Mutating a nanobody against protein-L-isoaspartate O-methyltransferase

The surface this nanobody covers on protein-L-isoaspartate O-methyltransferase, from Epsilonproteobacteria, spans helices and loops in the first part of the chain and strands near its C-terminus. It offers many glutamates, a few basic residues, hydrophobic patches and exposed backbone.

Target: MSKILADKIADYVELGPREYKAFCEIDRKYFVPAGFERKAYDITPLPLADDSTISSPLTIAKMTSYLELDDVDSVLEIGCGSGYQAAILSKIVRRVFTIDRICRLVEVAKERFKKLGLYNINVKCDDGRFGWRAYAPFDRILLSAYIEDMEKELLSQVKDDGFILAPVKVGNEQVITRFYKDGRKEMLEACEFVPVKKGVVK

Starting nanobody: QVQLQESGGGLVQPGGSLRLSCIASGRRLSFYAMGWFRQVPGKERTFVSGIIVVTRKTYYVNSVKGRFTISRDRAKNTVYLQMNSLKPEDTAVYYCAAKRGRNDPDYWGQGTQVTVSS

Computed backbone of the complex, before any changes:
Amino acid sequence: MSKILADKIADYVELGPREYKAFCEIDRKYFVPAGFERKAYDITPLPLADDSTISSPLTIAKMTSYLELDDVDSVLEIGCGSGYQAAILSKIVRRVFTIDRICRLVEVAKERFKKLGLYNINVKCDDGRFGWRAYAPFDRILLSAYIEDMEKELLSQVKDDGFILAPVKVGNEQVITRFYKDGRKEMLEACEFVPVKKGVVK
Amino acid sequence: QVQLQESGGGLVQPGGSLRLSCIASGRRLSFYAMGWFRQVPGKERTFVSGIIVVTRKTYYVNSVKGRFTISRDRAKNTVYLQMNSLKPEDTAVYYCAAKRGRNDPDYWGQGTQVTVSS
Repeated sequence: MSKILADKIADYVELGPREYKAFCEIDRKYFVPAGFERKAYDITPLPLADDSTISSPLTIAKMTSYLELDDVDSVLEIGCGSGYQAAILSKIVRRVFTIDRICRLVEVAKERFKKLGLYNINVKCDDGRFGWRAYAPFDRILLSAYIEDMEKELLSQVKDDGFILAPVKVGNEQVITRFYKDGRKEMLEACEFVPVKKGVVK
Repeated sequence: QVQLQESGGGLVQPGGSLRLSCIASGRRLSFYAMGWFRQVPGKERTFVSGIIVVTRKTYYVNSVKGRFTISRDRAKNTVYLQMNSLKPEDTAVYYCAAKRGRNDPDYWGQGTQVTVSS
């Protein structure tokens, strides 16, 4: 079933060989809530606990592609969610770090990663706006929620030749954008994400 | 540094076909968009066709819709323009272009001449 999903994604999103292989190896069924298993291989978003969503596989694939992972060692994700994006990244890069403010989601994701043998993923519950200083700097930082302005703290934690990929609100639309340490931006395509929120939910 | 190299131009009779190729080389070849522009001597370079790389969405100027098809081979870092039912007004230098983001300046190739004459 994972190969069928990977092939569906490839009809809509240009994937490199390592990205395609990651979608073949990571079965999305293990990341959906109970009762949504038959929709695990649809190209649509799914609900998640605490008014969160699991991004559609197309969104995951687009964000993975825009990260430009060919020479990348480490990625920090803000917004672990179900863990699916982090699991895809774990098949492409050496080290994945992921943060979610909702601790219940973090505990579920930890168990999924352990059960699937994904030992190169580090996960914690924290306010993701502050990054993860102990392991900074990162080659890439990915935000799975939209921002209005890029946090200086997060930019300080990306390597000089790296970037942050984040949806940014521009007027009435959101645009996936690469943010560089020197202030450059590369605006990509329109998107629809939930906002970044403050604090921790225990 | 990015380099774009066009090929496949030439002389063709009206109603004929040509296939243009543009090979990208260099570093960080994950462009947002690639496409084709054309220029007639004494006039501005104008849009012909484009593709949004990651989403595969294609665009055409009205005068070429149904006759031209843009496509891409990721493994070869190549974008193609299949030009069918060519007309004398399609005569131009065709330029490959690529950009890293929607608002970024284009990288340009050197151009390839297409001449459609009876």

All structures and binding outcomes here are computed, not measured. Numbering runs sequentially along each chain, without an antibody scheme. Each mutant is made from the template, the best design so far, and residues belong to the nanobody unless assigned to the target.

1. There is reason to expect that R to W at position 28 (CDR1), with V to M at position 54 (CDR2), weakens binding. R28 forms a salt bridge with target E68 and a hydrogen bond with target Y180, whereas tryptophan only rests against the glutamate. M54 keeps valine's backbone hydrogen bond to target E14 and trades target S65 for V13. The lost polar bonds may be responsible, but either mutation could contribute.

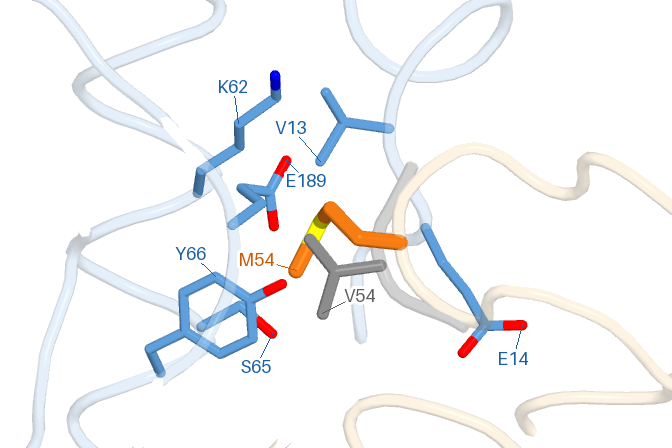
V to M at position 54 near target V13, E14, K62 and Y66, with the old side chain gray, the new one orange and target residues blue. Dashes in these pictures mark polar contacts in a single prediction; some don't hold up in repeat predictions, and the text doesn't count them.

2. With Y to V at position 32 (CDR1) and T to A at position 55 (CDR2), the predicted association deteriorates. Y32 lies against target L188 and E189, while valine reaches only the leucine. T55 leans on target K62, which alanine merely grazes. Both side chains shrink, so lost packing is a plausible cause.

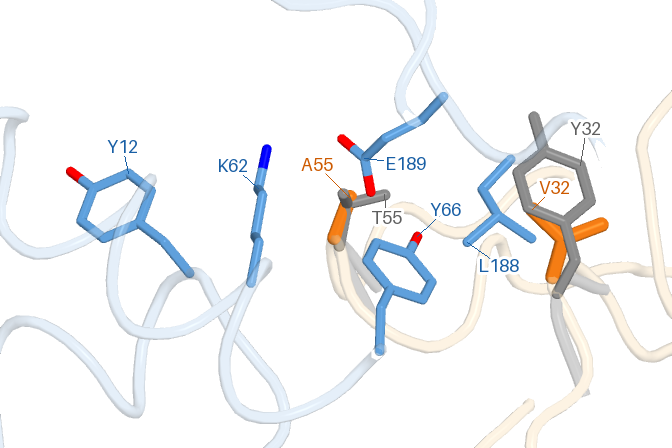
Y to V at position 32 and T to A at position 55, with target K62, L188 and E189.

3. The mutant with Y to L at position 32 is predicted to bind less strongly than the template. Leucine only brushes target Y66, M187 and L188, suggesting that the larger tyrosine fills this space better in the present template.

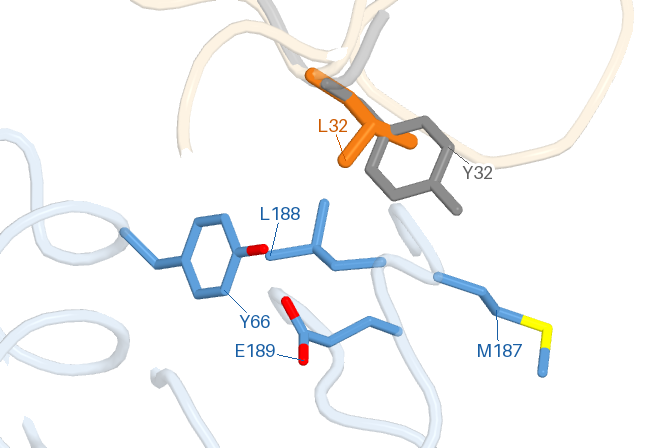
Y to L at position 32, with target Y66, M187, L188 and E189.

4. After R to G at position 28 and R to F at position 102 (CDR3), modelled engagement fades sharply. Glycine removes the side chain that bonds to target E68 and Y180, and phenylalanine cannot replace R102's salt bridge to target E173. The mutant cannot be placed reliably on the target, so blaming these losses is an inference.

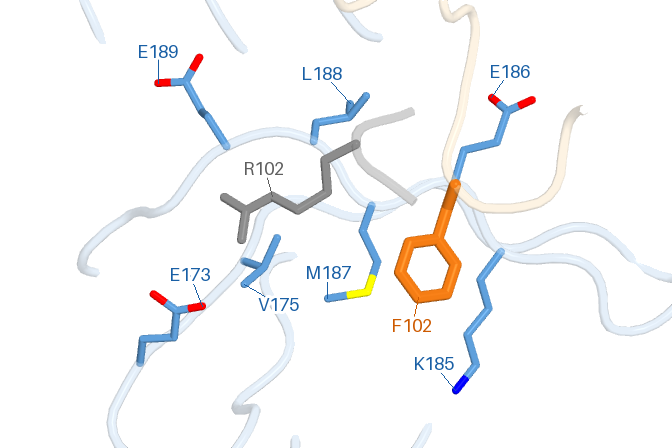
R to F at position 102, laid onto the template's pose, with target E173, V175 and M187.

5. There is reason to expect that T to V at position 55 strengthens binding, and this mutant becomes the template. Both residues sit against target K62, but valine replaces a hydroxyl with a methyl, which may better suit the lysine's hydrocarbon stem. Neighbouring R56 also gains packing against target Y12 and V13.

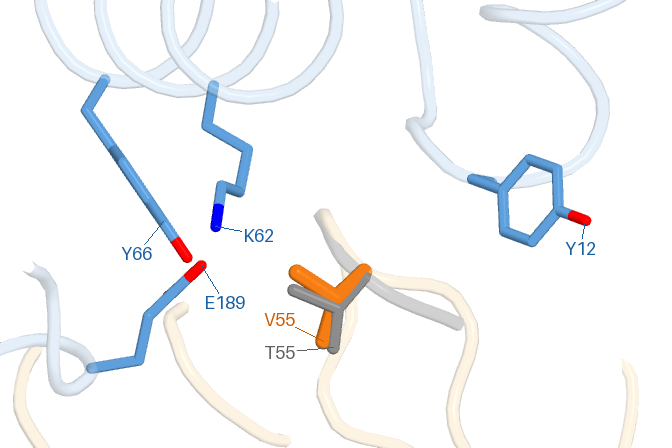
T to V at position 55, with target Y12, K62, Y66 and E189.

6. With S to R at position 30 (CDR1) and D to K at position 104 (CDR3), the computed association improves, and both mutations join the template. S30 simply touches target E68, while arginine adds salt bridges to target E19 and D70 and a hydrogen bond to the backbone of target S65. K104 lies against target E186, where aspartate brings like charges together. N103 also gains hydrogen bonds to the target backbone at K185 and M187. Better charge matching probably helps, though neither mutation can be credited alone.

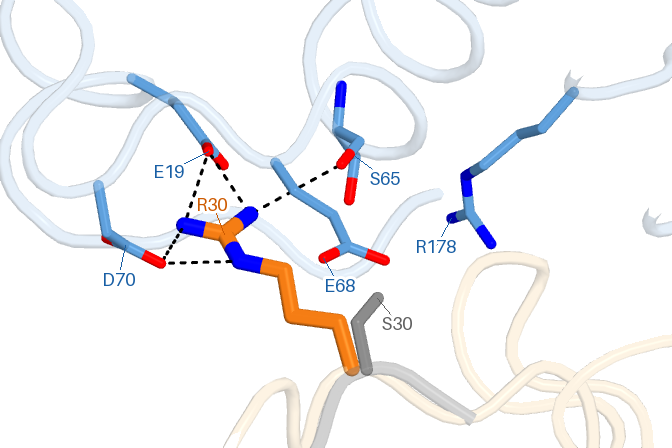
S to R at position 30, with target E19, S65, E68 and D70.

7. The mutant with V to L at position 54 and K to N at position 104 is predicted to bind about as strongly as the template, which is retained. Leucine extends valine's packing to target V13 and E14, and asparagine adds a hydrogen bond to the backbone of target K185. R28, however, loses its bonds to target E68 and Y180, perhaps offsetting the gains.

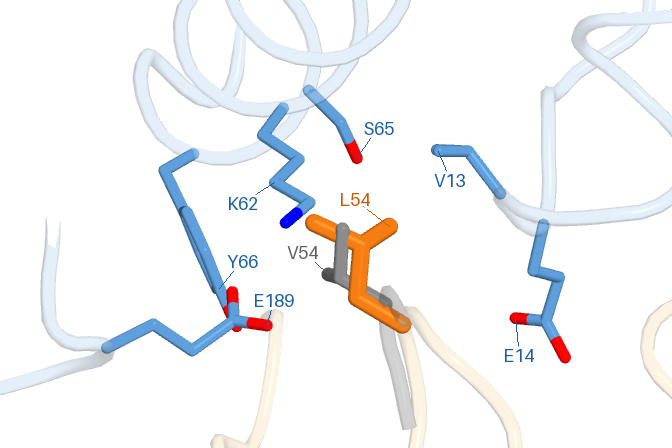
V to L at position 54, with target V13, E14, K62, S65 and Y66.

8. After K to N at position 104 alone, modelled engagement remains steady, and the template keeps lysine. Both residues rest on target E186, and asparagine also bonds to the backbone of target K185. A positive charge therefore appears optional here.

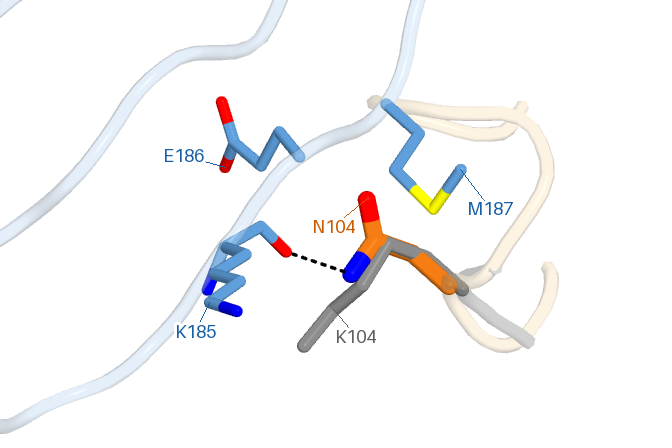
K to N at position 104, with target K185, E186 and M187.

9. Together, Y to L at position 32, N to F at position 103 (CDR3) and K to N at position 104 are expected to weaken binding. L32 keeps target L188 but gives up target E189, and F103 loses asparagine's hydrogen bonds to the target backbone. Since N104 is tolerated alone, the other two mutations are the likelier causes.

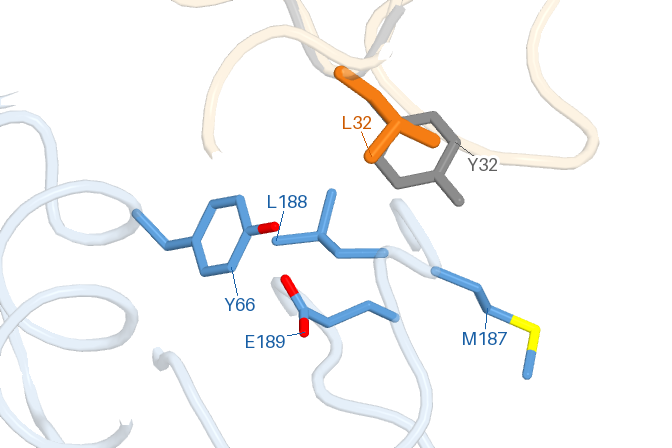
Y to L at position 32, with target Y66, M187, L188 and E189.

10. With N to F at position 103 alone, the predicted association deteriorates. Phenylalanine still touches target M187, but its ring cannot hydrogen-bond to the target backbone at K185 and M187. This strand seems to call for a polar partner more than for hydrophobic bulk.

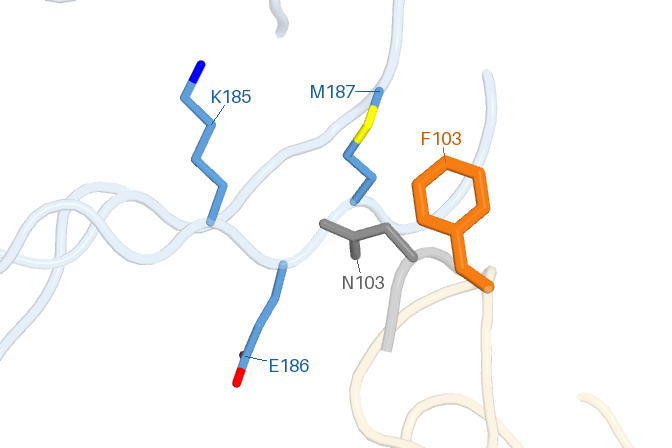
N to F at position 103, with target K185, E186 and M187.

11. The mutant with R to I at position 100 (CDR3) is computed to bind about as strongly as the template, so arginine stays. Isoleucine gives up the salt bridge to target E186 but still lies against it. Either the bridge contributes little, or new contacts compensate: R102 settles against target M187, and K104 bonds to the backbone of target K185.

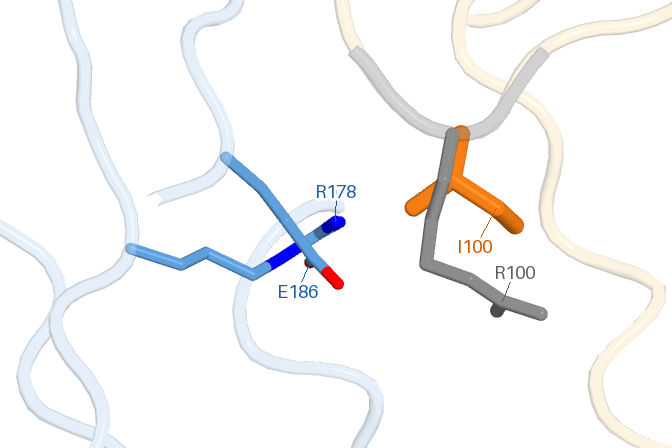
R to I at position 100, with target R178 and E186.

12. After V to A at position 55 and R to P at position 102, modelled engagement fades greatly, and no dependable complex emerges. In the template, R102 lies against target V175 and L188 and pairs backbone to backbone with target M187. Proline, rigid and lacking an amide hydrogen, could disrupt that arrangement, while alanine offers target K62 less surface than valine does.

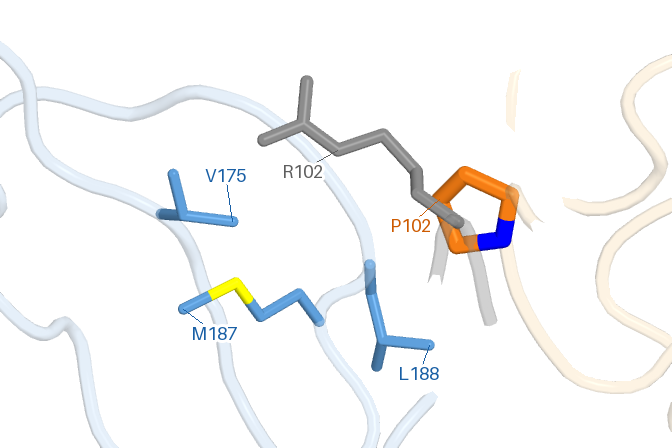
R to P at position 102, with target V175, M187 and L188.

13. There is reason to expect that V to L at position 54, R to E at position 56 (CDR2) and N to I at position 103 make binding much weaker. The new complex is too uncertain to read. R56 normally bonds to the backbone of target A10 and lies along target Y12, V13 and E14, where a glutamate might be repelled. Isoleucine also lacks the amide that N103 offers the target strand.

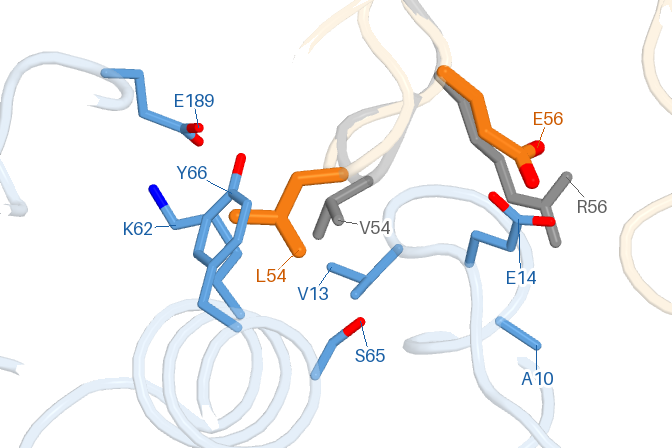
V to L at position 54 and R to E at position 56, laid onto the template's pose, with target A10, V13, E14 and K62.

14. With R to S at position 30, N to F at position 103 and K to D at position 104, the computed association deteriorates. Serine loses the salt bridges to target E19 and D70, phenylalanine loses the bonds to the target backbone, and aspartate returns negative charge beside target E186. F103 is unfavourable by itself, so the cost of the two reversions is unclear.

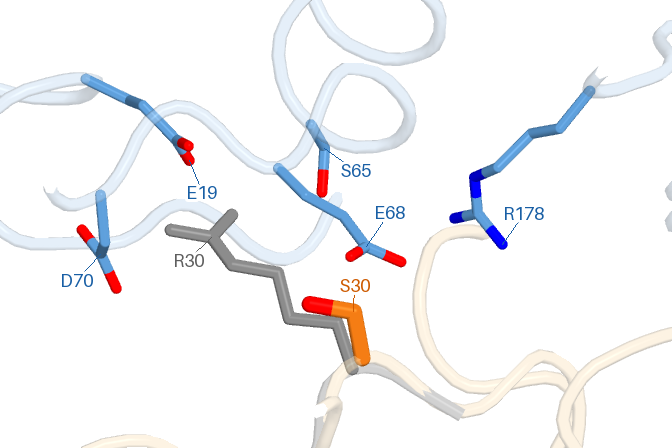
R to S at position 30, with target E19, S65, E68 and D70.

15. The mutant with Y to L at position 32, V to L at position 54 and K to N at position 104 is predicted to bind more strongly than the template, and replaces it. L32 keeps only target L188, L54 adds packing against target V13 and E14, and N104 bonds to the backbone of target K185. R28 gains packing against target E68 and F163, while R30 leaves target E19 and D70 and pairs with target E14. L32 is unfavourable alone in mutant 3, and the other two mutations are neutral together in mutant 7. The gain therefore seems to depend on context, which the contacts do not fully explain.

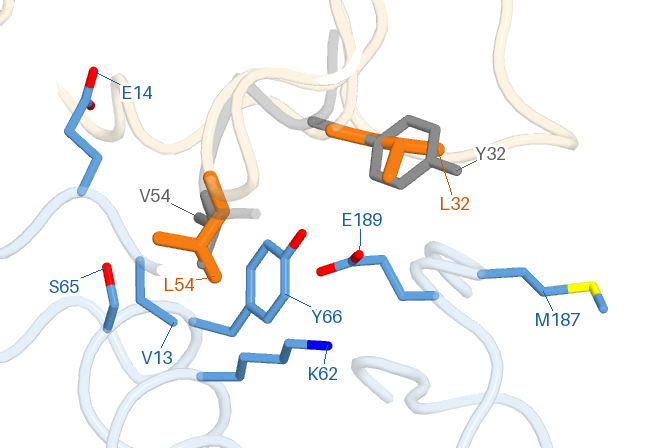
Y to L at position 32 and V to L at position 54, with target V13, E14, Y66, M187 and E189.

16. After L to N at position 32, I to V at position 52 (CDR2) and L to K at position 54, modelled engagement fades sharply, and the template stands. N32 loses target L188, and V52 loses isoleucine's faint contact with target E189. K54 gives up leucine's broad packing and its backbone bond to target E14, only skimming target Y12, K62 and Y66. Polar residues probably suit these packing sites poorly, especially a lysine beside target K62.

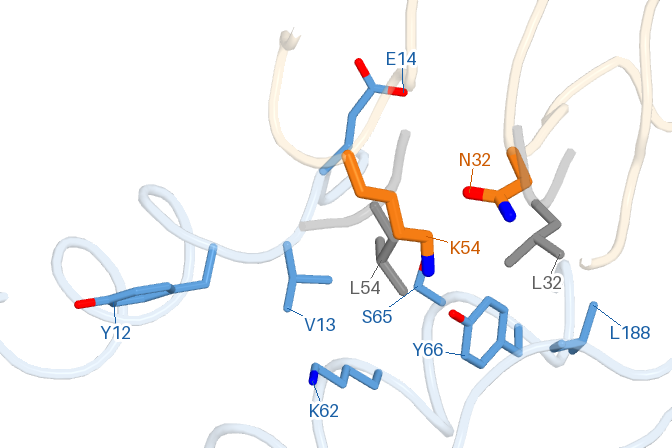
L to N at position 32 and L to K at position 54, with target V13, E14, K62, Y66 and L188.

The best design overall is mutant 15, predicted to bind far more strongly than the starting nanobody, with a confidently modelled interface. It carries R30, L32, L54, V55 and N104.

Final nanobody: QVQLQESGGGLVQPGGSLRLSCIASGRRLRFLAMGWFRQVPGKERTFVSGIIVLVRKTYYVNSVKGRFTISRDRAKNTVYLQMNSLKPEDTAVYYCAAKRGRNNPDYWGQGTQVTVSS

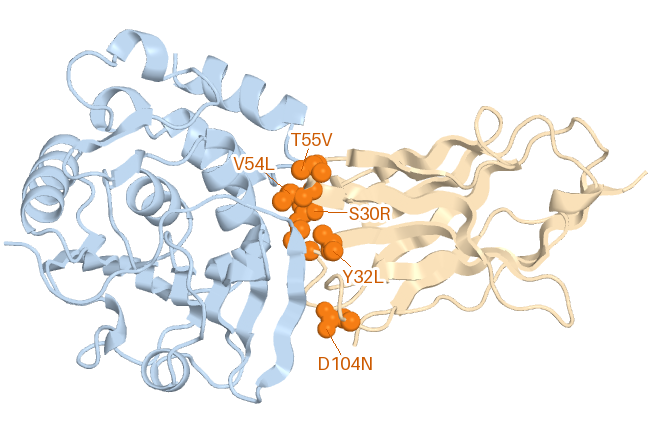
The final complex, with the target pale blue, the nanobody pale orange and side chains that differ from the start as orange spheres.

Against this target, the predictions favor arginines facing the acidic surface: R28 at target E68, R30 and framework R72 at target E14, and R102 at target E173, with R56 bonding to the target backbone at A10. None of these is tested alone. They also favor aliphatic residues at positions 54 and 55, near target K62, and a hydrogen-bonding asparagine at position 103 beside the target strand. Position 32 suits a hydrophobic residue against target L188, with leucine favored only alongside L54 and N104. Position 100 tolerates isoleucine, and position 104 takes lysine or asparagine.

The predictions disfavor a hydrophobic replacement for N103. Judging from combined mutations, they also argue against acidic residues at 56 and 104, polar residues at 32 and 54, alanine at 55, and the loss of R28 or R102.